Reading a nanobody interface with an AIG2-like family protein

Our target is an AIG2-like family protein, or possibly one domain of it: MYYFGYCTWLHDVELRRFMPEAKVITTGRAPNHKLQFHAAAGRSDRGWCHLNDINEAWGTAALGIVVEHPPKHFEEDYDDFERCFLTVLGDDGKTYDCWTYRMSNPGQPMRPPNFYWQHIPDGMVEQQLPQDYIDSVRATYEAAAPCPRADRPNPSAIPGRGADTR

Our starting binder is a nanobody: QVQLVESGGGLVQSGDSLRLSCTASGRTSFIDDTGWYRQAPGKRRELVADISRDGSTNYADSVKGRFTISRDNTKDTVYLQMNSLKPEDTAVYYCNADNHTFNIDYWGKGTQVTVSS

The predicted pose of the binder on its target:
């Protein structure tokens, strides 16, 4: 099983932070998936990447990287994120069975904060993804609601929210 | 995954200084921001100061000019230098680290700071 990187982990420095042993095999495309940006359901504090697989995702594709990685560190879901499974068509001409993270319950469209967002176009340029794809992702980002505190270094420290962590 | 251990708390007099340390272990590369929260008896836990991966800092108004947060990446340690301490600074101080990708918070067990008049 391979990992499909479509978001901040397209940027190698960020990928290595989470997966220091990762081996990028190829770039590729995930048919009938679309990169979008959402707040978690019921929240309005910030956005995250979401990999949509319904409605407007049909007939399009998300582009990214196929990564070989030891799976044990990522065998579980996190609070707002679930693992999903998909087929990726590699630019090397091979087909890969992949897993990735997406939001469990995406809410309203919303931009992520700037330090998170910066990894996305930087990673896409680094991976030499097509400019028209990069432009389309930027348009999706710009169409989402602004992040309320886009330059804030710690948006997860919003009062009430921090009180829910144990 | 990530463990945080605070040290440096204690009993001091008004006007004194203390330096708190928070040392991280485990998957420390997951950490985006590290900071200090405090909770006085009968009060809600409040942010004191934090420092991001890029070195940006943020402070509560009540501590600006008196407290300084800093980081030593070679030791995975974040410091809170607390100067001109006041009785109202008395609280348990907790280290927090977060991960922005998965919205995860890690917490230390806390260290008591008591400032007598």
């Amino acid at each position: 099983m391979y990992y499909f990187g479509y978001c901040t982990w397209l940027h190698d420095v960020e990928l290595r932070r989470f997966m220091p042993e990762a081996k990028v095999i190829t770039t590729g495309r995930a048919p009938n998936h679309k990169l979008q940006f959402h707040a978690a359901a019921g929240r309005s504090d910030r956005g995250w990447c979401h990999l949509n697989d319904i409605n407007e995702a049909w007939g399009t594709a998300a582009l990214g990287i196929v990564v070989e990685h030891p799976p044990k560190h990522f065998e579980e879901d996190y609070d707002d994120f679930e693992r999903c499974f998909l087929t990726v068509l590699g630019d090397d001409g091979k087909t890969y069975d992949c897993w990735t993270y997406r939001m469990s319950n995406p809410g309203q469209p919303m931009r992520p904060p700037n330090f998170y967002w910066q990894h996305i176009p930087d990673g896409m340029v680094e991976q030499q993804l097509p400019q028209d794809y990069i432009d389309s992702v930027r348009a999706t980002y710009e169409a989402a609601a602004p992040c309320p505190r886009a330059d804030r270094p710690n948006p997860s420290a919003i009062p009430g929210r921090g009180a829910d962590t144990r | 995954q990530v463990q945080l251990v605070e040290s440096g708390g204690g009993l001091v007099q008004s006007g004194d200084s203390l330096r708190l340390s928070c040392t991280a272990s485990g998957r420390t590369s997951f950490i985006d921001d590290t900071g200090w929260y405090r909770q006085a008896p009968g009060k809600r836990r409040e942010l004191v100061a934090d420092i991001s991966r890029d070195g940006s800092t943020n402070y509560a108004d009540s501590v600006k000019g008196r407290f300084t947060i800093s980081r030593d990446n070679t030791k995975d340690t974040v410091y809170l230098q607390m100067n001109s301490l006041k009785p109202e600074d008395t609280a348990v101080y907790y280290c927090n680290a977060d991960n922005h990708t998965f919205n995860i918070d890690y917490w230390g067990k806390g260290t008591q700071v008591t400032v007598s008049s």

Residues are numbered sequentially along each chain, not by an antibody scheme. Nothing here is measured: the structures are predicted, and every outcome comes from comparing computed interfaces.

The site on the target has an aromatic patch, including Trp9, Phe18, Trp48, Tyr78, Phe81, Phe115 and Tyr116, with charged residues such as Glu14, Arg17, Arg46 and Asp77 nearby. The binder lays CDR3 across the aromatics, while CDR1 meets the target around Arg17.

Would the H100F variant outcompete the starting design for the target? Plausibly not; they look evenly matched in the prediction. The binder's His100, in CDR3, rests against target Phe115 and hydrogen bonds through its backbone to Arg46 and Trp48. Phenylalanine keeps the Phe115 and Trp48 contacts and reaches target Pro153, Asn154 and Pro155, but gives up the bond to Arg46. Gains and losses may cancel, and the starting design remains the running best.

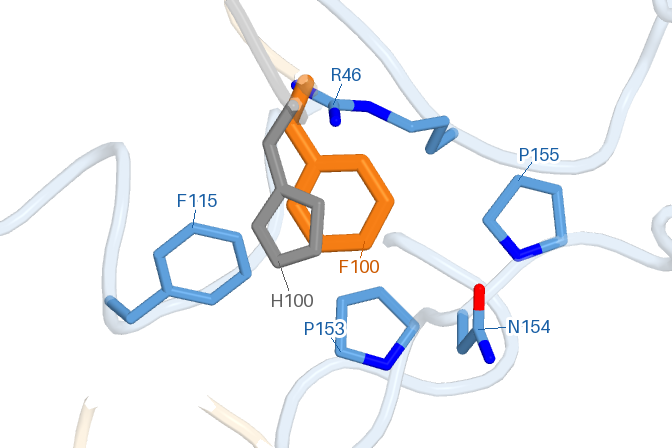
H100F with target Arg46, Phe115 and Pro153 to Pro155, with the old side chain in gray, the new one in orange and target residues in blue. Throughout, dashed lines are the polar contacts of just the one model drawn; the text follows the consensus of the predictions, so the two can differ.

What is your verdict on D33L with N103K: a help, a hindrance, or neither for binding? A predicted hindrance. The binder's Asp33, in CDR1, only grazes target Pro153 and Asn154, whereas its Asn103, in CDR3, lies against target Trp48 and hydrogen bonds to Asp80. The candidate has no reliable modelled pose. Losing the fit of Asn103 is a reasonable suspicion, but we cannot separate the two replacements.

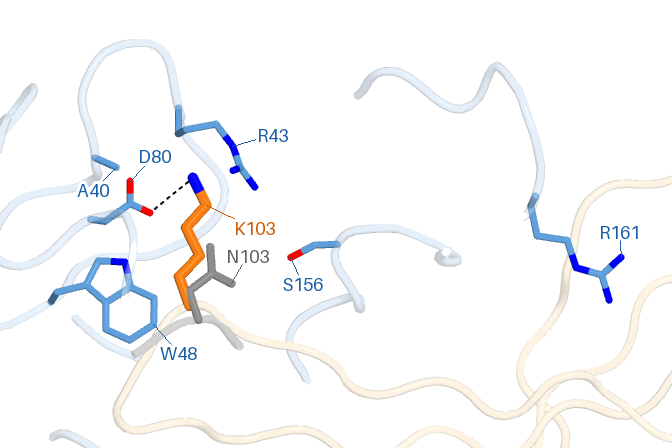
N103K among target residues including Arg43, Trp48 and Asp80.

Verdict on D32E? Strongly detrimental, as computed. In CDR1, the binder's Asp32 forms a salt bridge with target Arg17 while sitting close to the like charge of Glu14. Glutamate keeps the charge and adds just one methylene, yet the binder can no longer be placed with confidence. Perhaps the carboxylate needs the shorter reach to meet Arg17 properly.

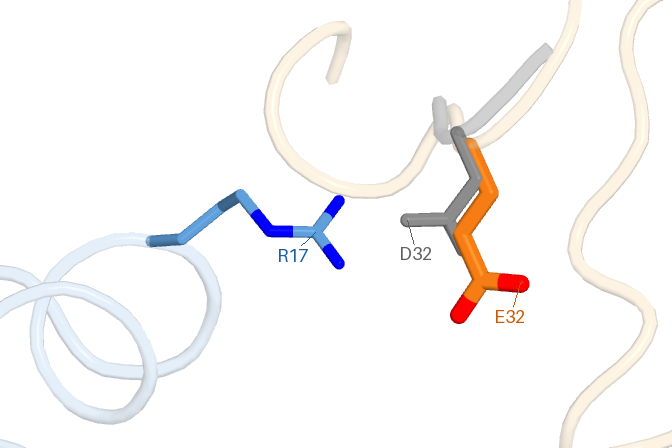
D32E laid onto the earlier design's pose, beside target Arg17.

Can you tell me whether the H100S variant binds less or more avidly than the running best? Far less avidly, the prediction says, and no dependable pose emerges. Serine could in principle make the same backbone bonds as the binder's His100, but it has no ring to set against target Phe115. Since phenylalanine is tolerated here, we can infer that a ring, or at least its bulk, matters.

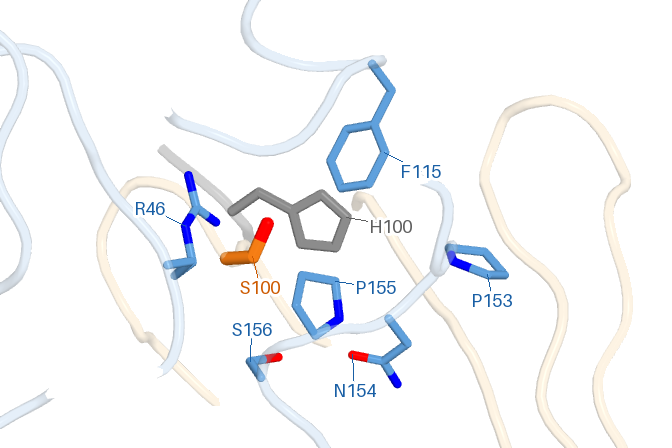
H100S laid onto the earlier design's pose, near target Arg46, Phe115 and Pro153 to Ser156.

Would a candidate with F30V and D98E outcompete the running best? Yes, in the prediction it plausibly would. The binder's Asp98, in CDR3, only brushes target Asn154 and Ser156, but the longer glutamate forms salt bridges with Arg152 and Arg161. In CDR1, Val30 keeps the contact that Phe30 makes with target Phe18, while losing Phe74 and, in this model, the backbone bond to Arg17.

The pose also shifts: binder Asp33 settles against target Pro155 and binder His100 against Arg152, while binder Arg27 and Arg53 stop leaning on target His73 and Arg17, respectively. The new charge pairs are an attractive explanation, but the smaller residue at 30 could also matter. Both replacements are carried forward in the new running best.

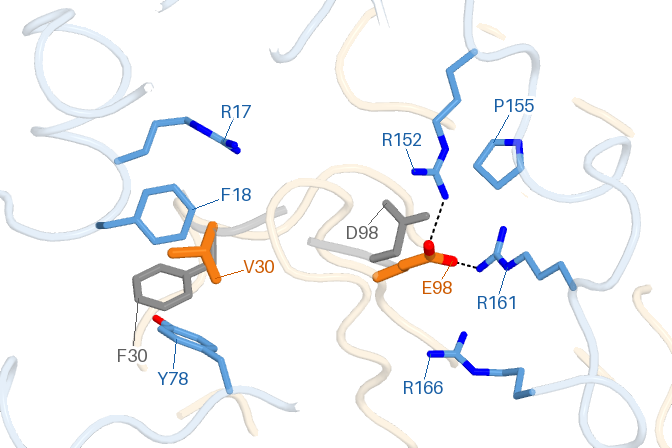
F30V and D98E with target residues including Arg17, Phe18, Arg152 and Arg161.

On this new background, is D32E a help, a hindrance, or neither? A large hindrance to predicted binding. The binder's Asp32 still pairs with target Arg17, and glutamate again leaves the complex without a trustworthy pose. Seeing this on two backgrounds strengthens the inference that length matters here as well as charge.

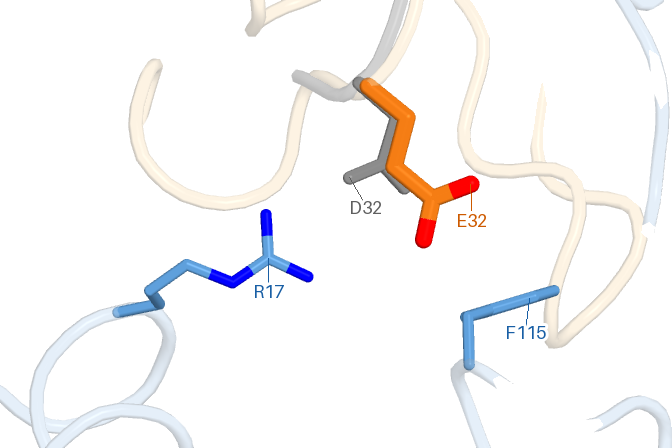
D32E laid onto the earlier design's pose, with target Arg17 and Phe115.

Your verdict on N58T together with N99Q? Severely detrimental in the prediction. The binder's Asn58, in CDR2, makes only glancing contact with target Asn154 and Ser156, and its Asn99, in CDR3, sits against target Phe18. We have no reliable new pose to inspect. A longer side chain at 99 might crowd the aromatic patch, though either replacement could be responsible.

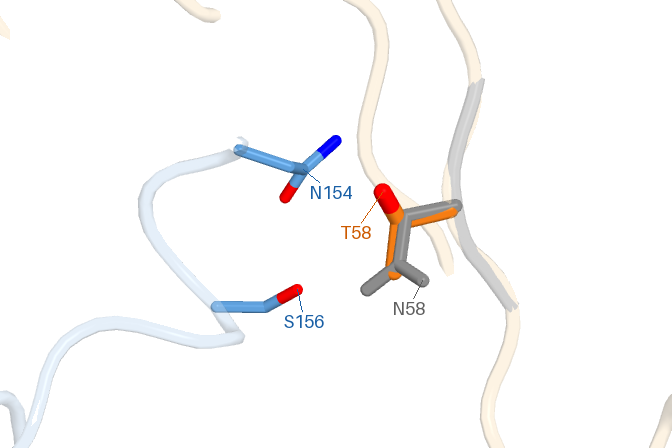
N58T laid onto the earlier design's pose, next to target Asn154 and Ser156.

Does the candidate carrying R53D and F102P bind less or more avidly than the running best? It is predicted to bind far less avidly, with no convincing pose. The binder's Arg53, in CDR2, lies near target Arg17, so reversing its charge might relieve repulsion. But binder Phe102 nestles among target Trp9, Phe18, Tyr78 and Phe81, and proline both removes its aromatic ring and constrains the CDR3 backbone. That could swamp any benefit at 53, although this pair alone cannot tell us.

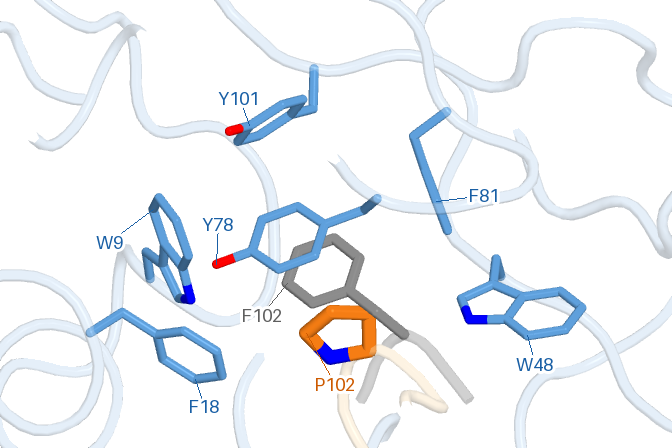
F102P laid onto the earlier design's pose, among target residues including Trp9, Phe18, Tyr78 and Phe81.

Would the T101K variant outcompete the running best? No, it is expected to lose by a wide margin. The binder's Thr101, in CDR3, hydrogen bonds to target Glu14, fits against Phe18 and Tyr116, and bonds through its backbone to Trp48. You might imagine lysine pairing with Glu14, but the candidate finds no settled pose. A long, positive side chain probably fits poorly in this space, with target Arg17 close by.

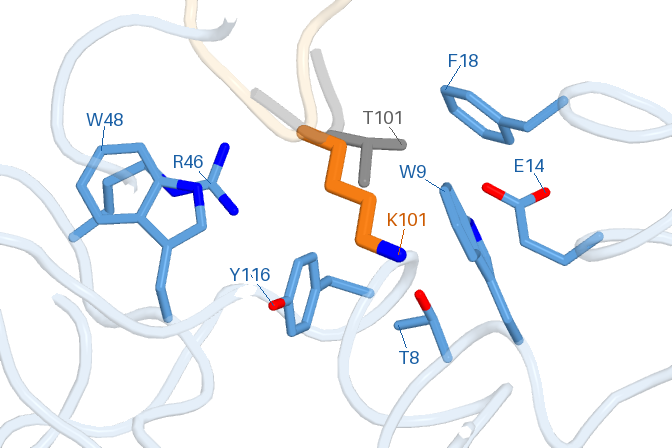
T101K laid onto the earlier design's pose, with target residues including Glu14, Phe18, Trp48 and Tyr116.

How would you judge I104K: a help, a hindrance, or neither? A help to predicted binding. The binder's Ile104, in CDR3, lies against target Tyr78. Lysine preserves that contact and adds a hydrogen bond to the backbone of target Asp77, while neighbouring binder Asn103 gains one to target Arg46. Lysine seems to suit this acidic edge of the patch because it offers a hydrocarbon stem to the ring and a positive tip to the polar groups beyond. K104 joins Val30 and Glu98 in the running best.

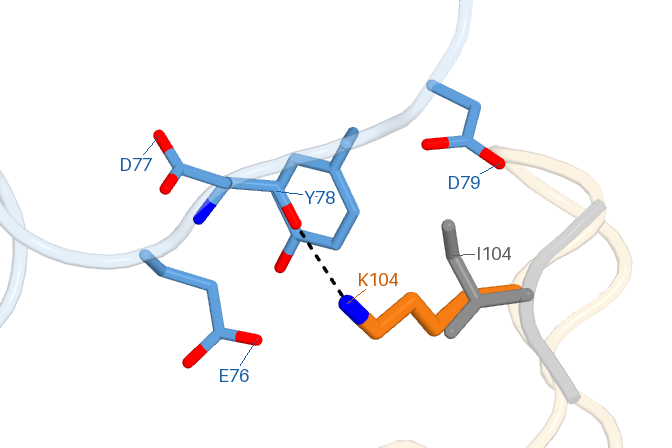
I104K beside target Glu76, Asp77, Tyr78 and Asp79.

Verdict on S29Y with Y106H? Heavily detrimental, by computation. The binder's Ser29, in CDR1, holds target Arg17 closely, with hydrogen bonds involving the backbone of each residue. Binder Tyr106 merely skims target Glu76. No pose is reliable for the candidate. A bulky tyrosine at 29 may disrupt the close approach to Arg17, but a cost from Y106H cannot be excluded.

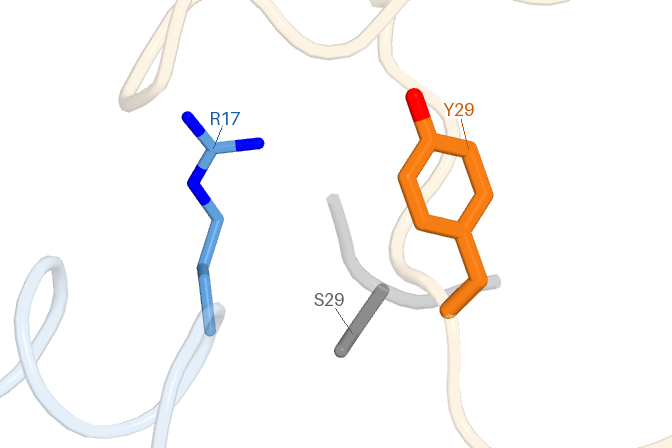
S29Y laid onto the earlier design's pose, beside target Arg17.

With F102P alone, does the variant bind less or more avidly than the running best? Far less avidly, as modelled. Proline still touches target Trp9, Phe18, Tyr78 and Phe81, so the list of neighbours does not explain the loss. Around it, binder Thr101 loses its backbone bond to target Trp48, and binder Asn103 trades its bond to target Arg46 for a backbone bond with Asp79. Proline probably fills the pocket less well and bends the loop. Touching the same residues need not mean fitting them equally.

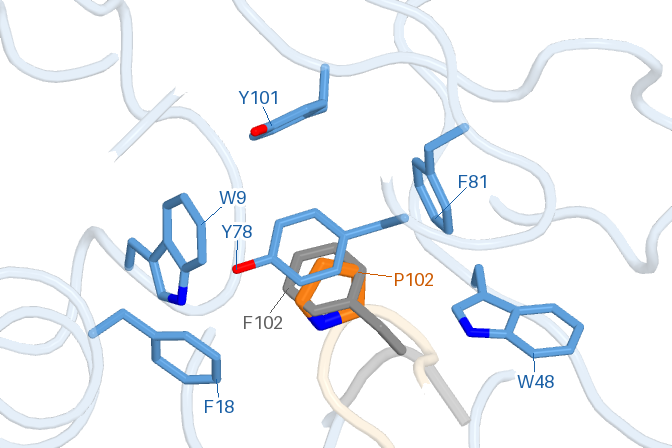
F102P among target Trp9, Phe18, Trp48, Tyr78, Phe81 and Tyr101.

Would H100F combined with T101P outcompete the running best? No, the prediction has it losing badly. Binder Phe100 keeps the histidine's contacts with target Arg46 and Phe115. Binder Pro101 retains those with target Phe18, Tyr116 and Trp48, but lacks the hydroxyl of Thr101, which in the running best bonds to both Glu14 and Arg17. The pose shifts, and binder Asn103 and Lys104 lose their bonds to target Arg46 and Asp77. Suspicion falls on proline, though H100F has been shown neutral only on the starting background.

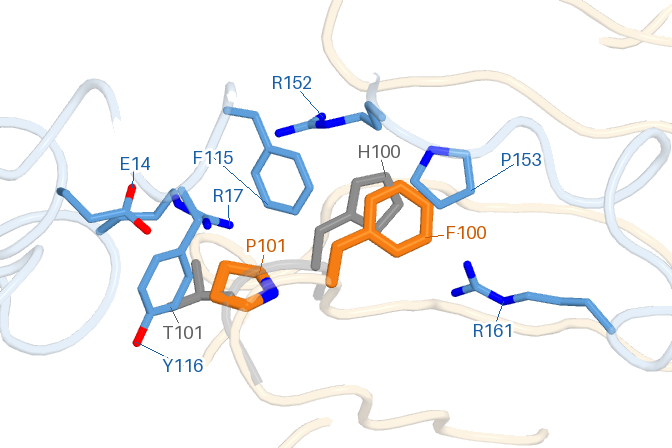
T101P and H100F with target residues including Glu14, Arg17, Phe115 and Tyr116.

Is T101N a help, a hindrance, or neither? A hindrance, in the computed comparison. Asparagine keeps the hydrogen bonds to target Glu14, Arg17 and Trp48 and still meets Phe18, but loses contact with Tyr116. A new bond from binder His100 to the backbone of target Pro153 does not make up the difference. Polarity alone therefore seems insufficient, and threonine's compact, methyl-bearing branch may supply the rest.

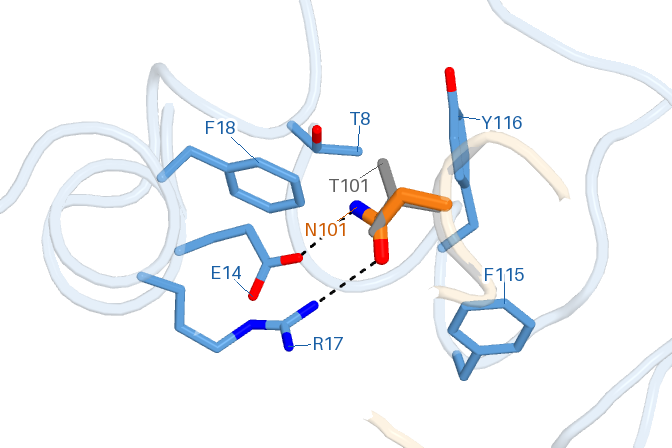
T101N with target residues including Glu14, Arg17, Phe18 and Tyr116.

And the verdict on T101A with K104V? Predicted to be very detrimental, with no pose we can trust. Alanine at binder position 101 removes the hydroxyl that serves target Glu14 and Arg17, along with some bulk. Valine at 104 removes the amine that can reach the backbone of target Asp77. Both losses could contribute, in proportions we cannot assign.

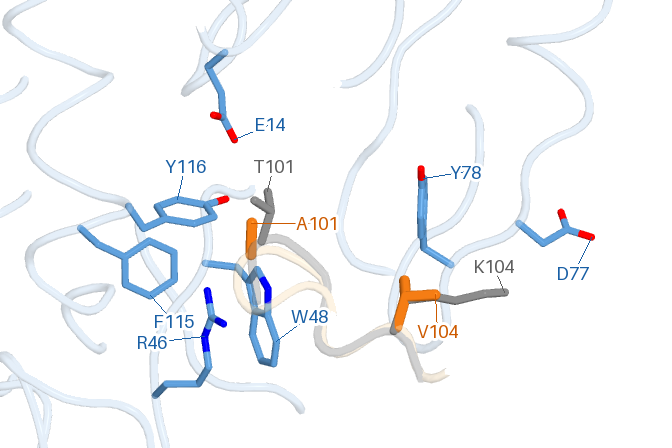
T101A and K104V laid onto the earlier design's pose, with target residues including Glu14, Asp77, Tyr78 and Tyr116.

Would you say the variant with S29E and T101I binds less or more avidly than the running best? Far less avidly, according to the prediction. Binder Glu29 stays against target Arg17 but loses the serine's bond to that residue's backbone. Binder Ile101 keeps the contacts with target Phe18, Tyr116 and Trp48 while losing the bonds to Glu14 and Arg17. The pose shifts, and gains elsewhere, including a salt bridge from binder Glu98 to target Arg161, do not compensate. Each replacement removes a hydroxyl near Arg17, which may explain the result.

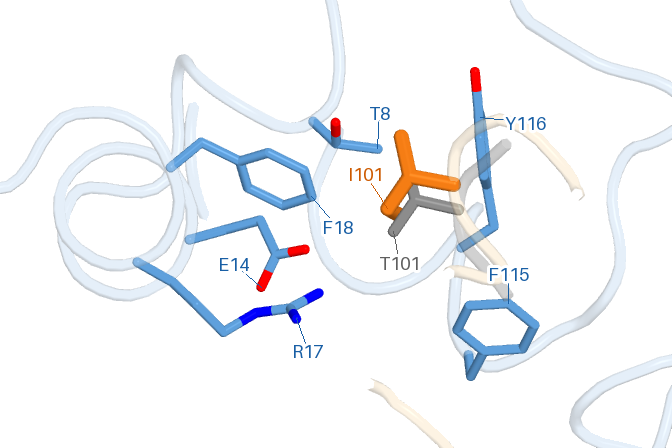
T101I with target residues including Glu14, Arg17, Phe18 and Tyr116.

Would R53Y with T101V outcompete the running best? No, as modelled it would plausibly lose. Tyrosine at binder position 53 removes the like charge near target Arg17 but finds no stable contact of its own. Valine, nearly threonine's shape, keeps the contacts with target Phe18, Tyr116 and Trp48, yet loses the bonds to Glu14 and Arg17. The pose shifts, and binder Asn103 lets go of target Arg46. The missing hydroxyl is again a likely cause, though it is not isolated here.

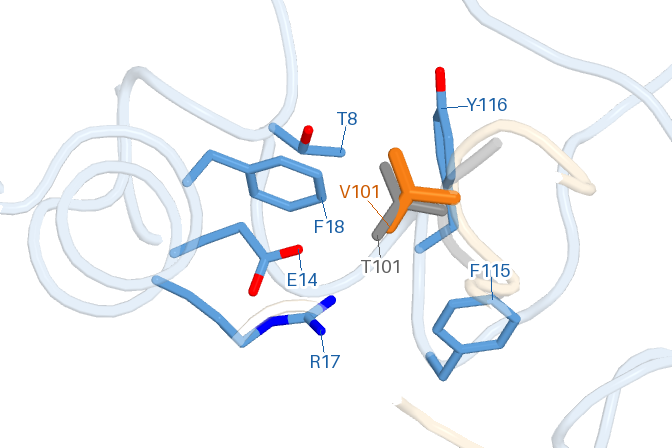
T101V with target Thr8, Glu14, Arg17, Phe18, Phe115 and Tyr116.

The best design overall carries F30V, D98E and I104K. It is predicted to be far better than the start, and its modelled interface is moderately confident.

Its sequence is: QVQLVESGGGLVQSGDSLRLSCTASGRTSVIDDTGWYRQAPGKRRELVADISRDGSTNYADSVKGRFTISRDNTKDTVYLQMNSLKPEDTAVYYCNAENHTFNKDYWGKGTQVTVSS

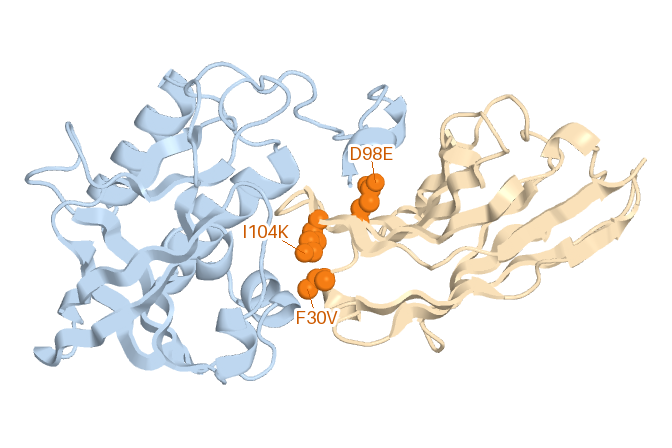
The whole final complex, with the target in pale blue, the binder in pale orange and the side chains changed by F30V, D98E and I104K as orange spheres.

So what does this target want from a binder? The predictions favor a CDR3 that fits the aromatic patch and satisfies its polar rim. That means a ring at binder position 100 against target Phe115, and phenylalanine at 102 among Trp9, Phe18, Tyr78 and Phe81. Between them, threonine at 101 combines bonds to target Glu14 and Arg17 with contact to Phe18 and Tyr116. Binder Asn103 meets target Trp48 and Arg46, and lysine is favored over isoleucine at 104, where it spans Tyr78 and the backbone of Asp77.

In CDR1, the predictions favor keeping the short, polar Ser29 and Asp32 around target Arg17. Binder Val30 and Glu98 are favored as a pair, although the salt bridges of Glu98 do not persist in the final model, so the reason remains uncertain. The predictions argue against lengthening binder Asp32, shrinking His100 to serine, putting proline at 102, or exchanging Thr101 for a side chain that supplies only its polarity or only its packing.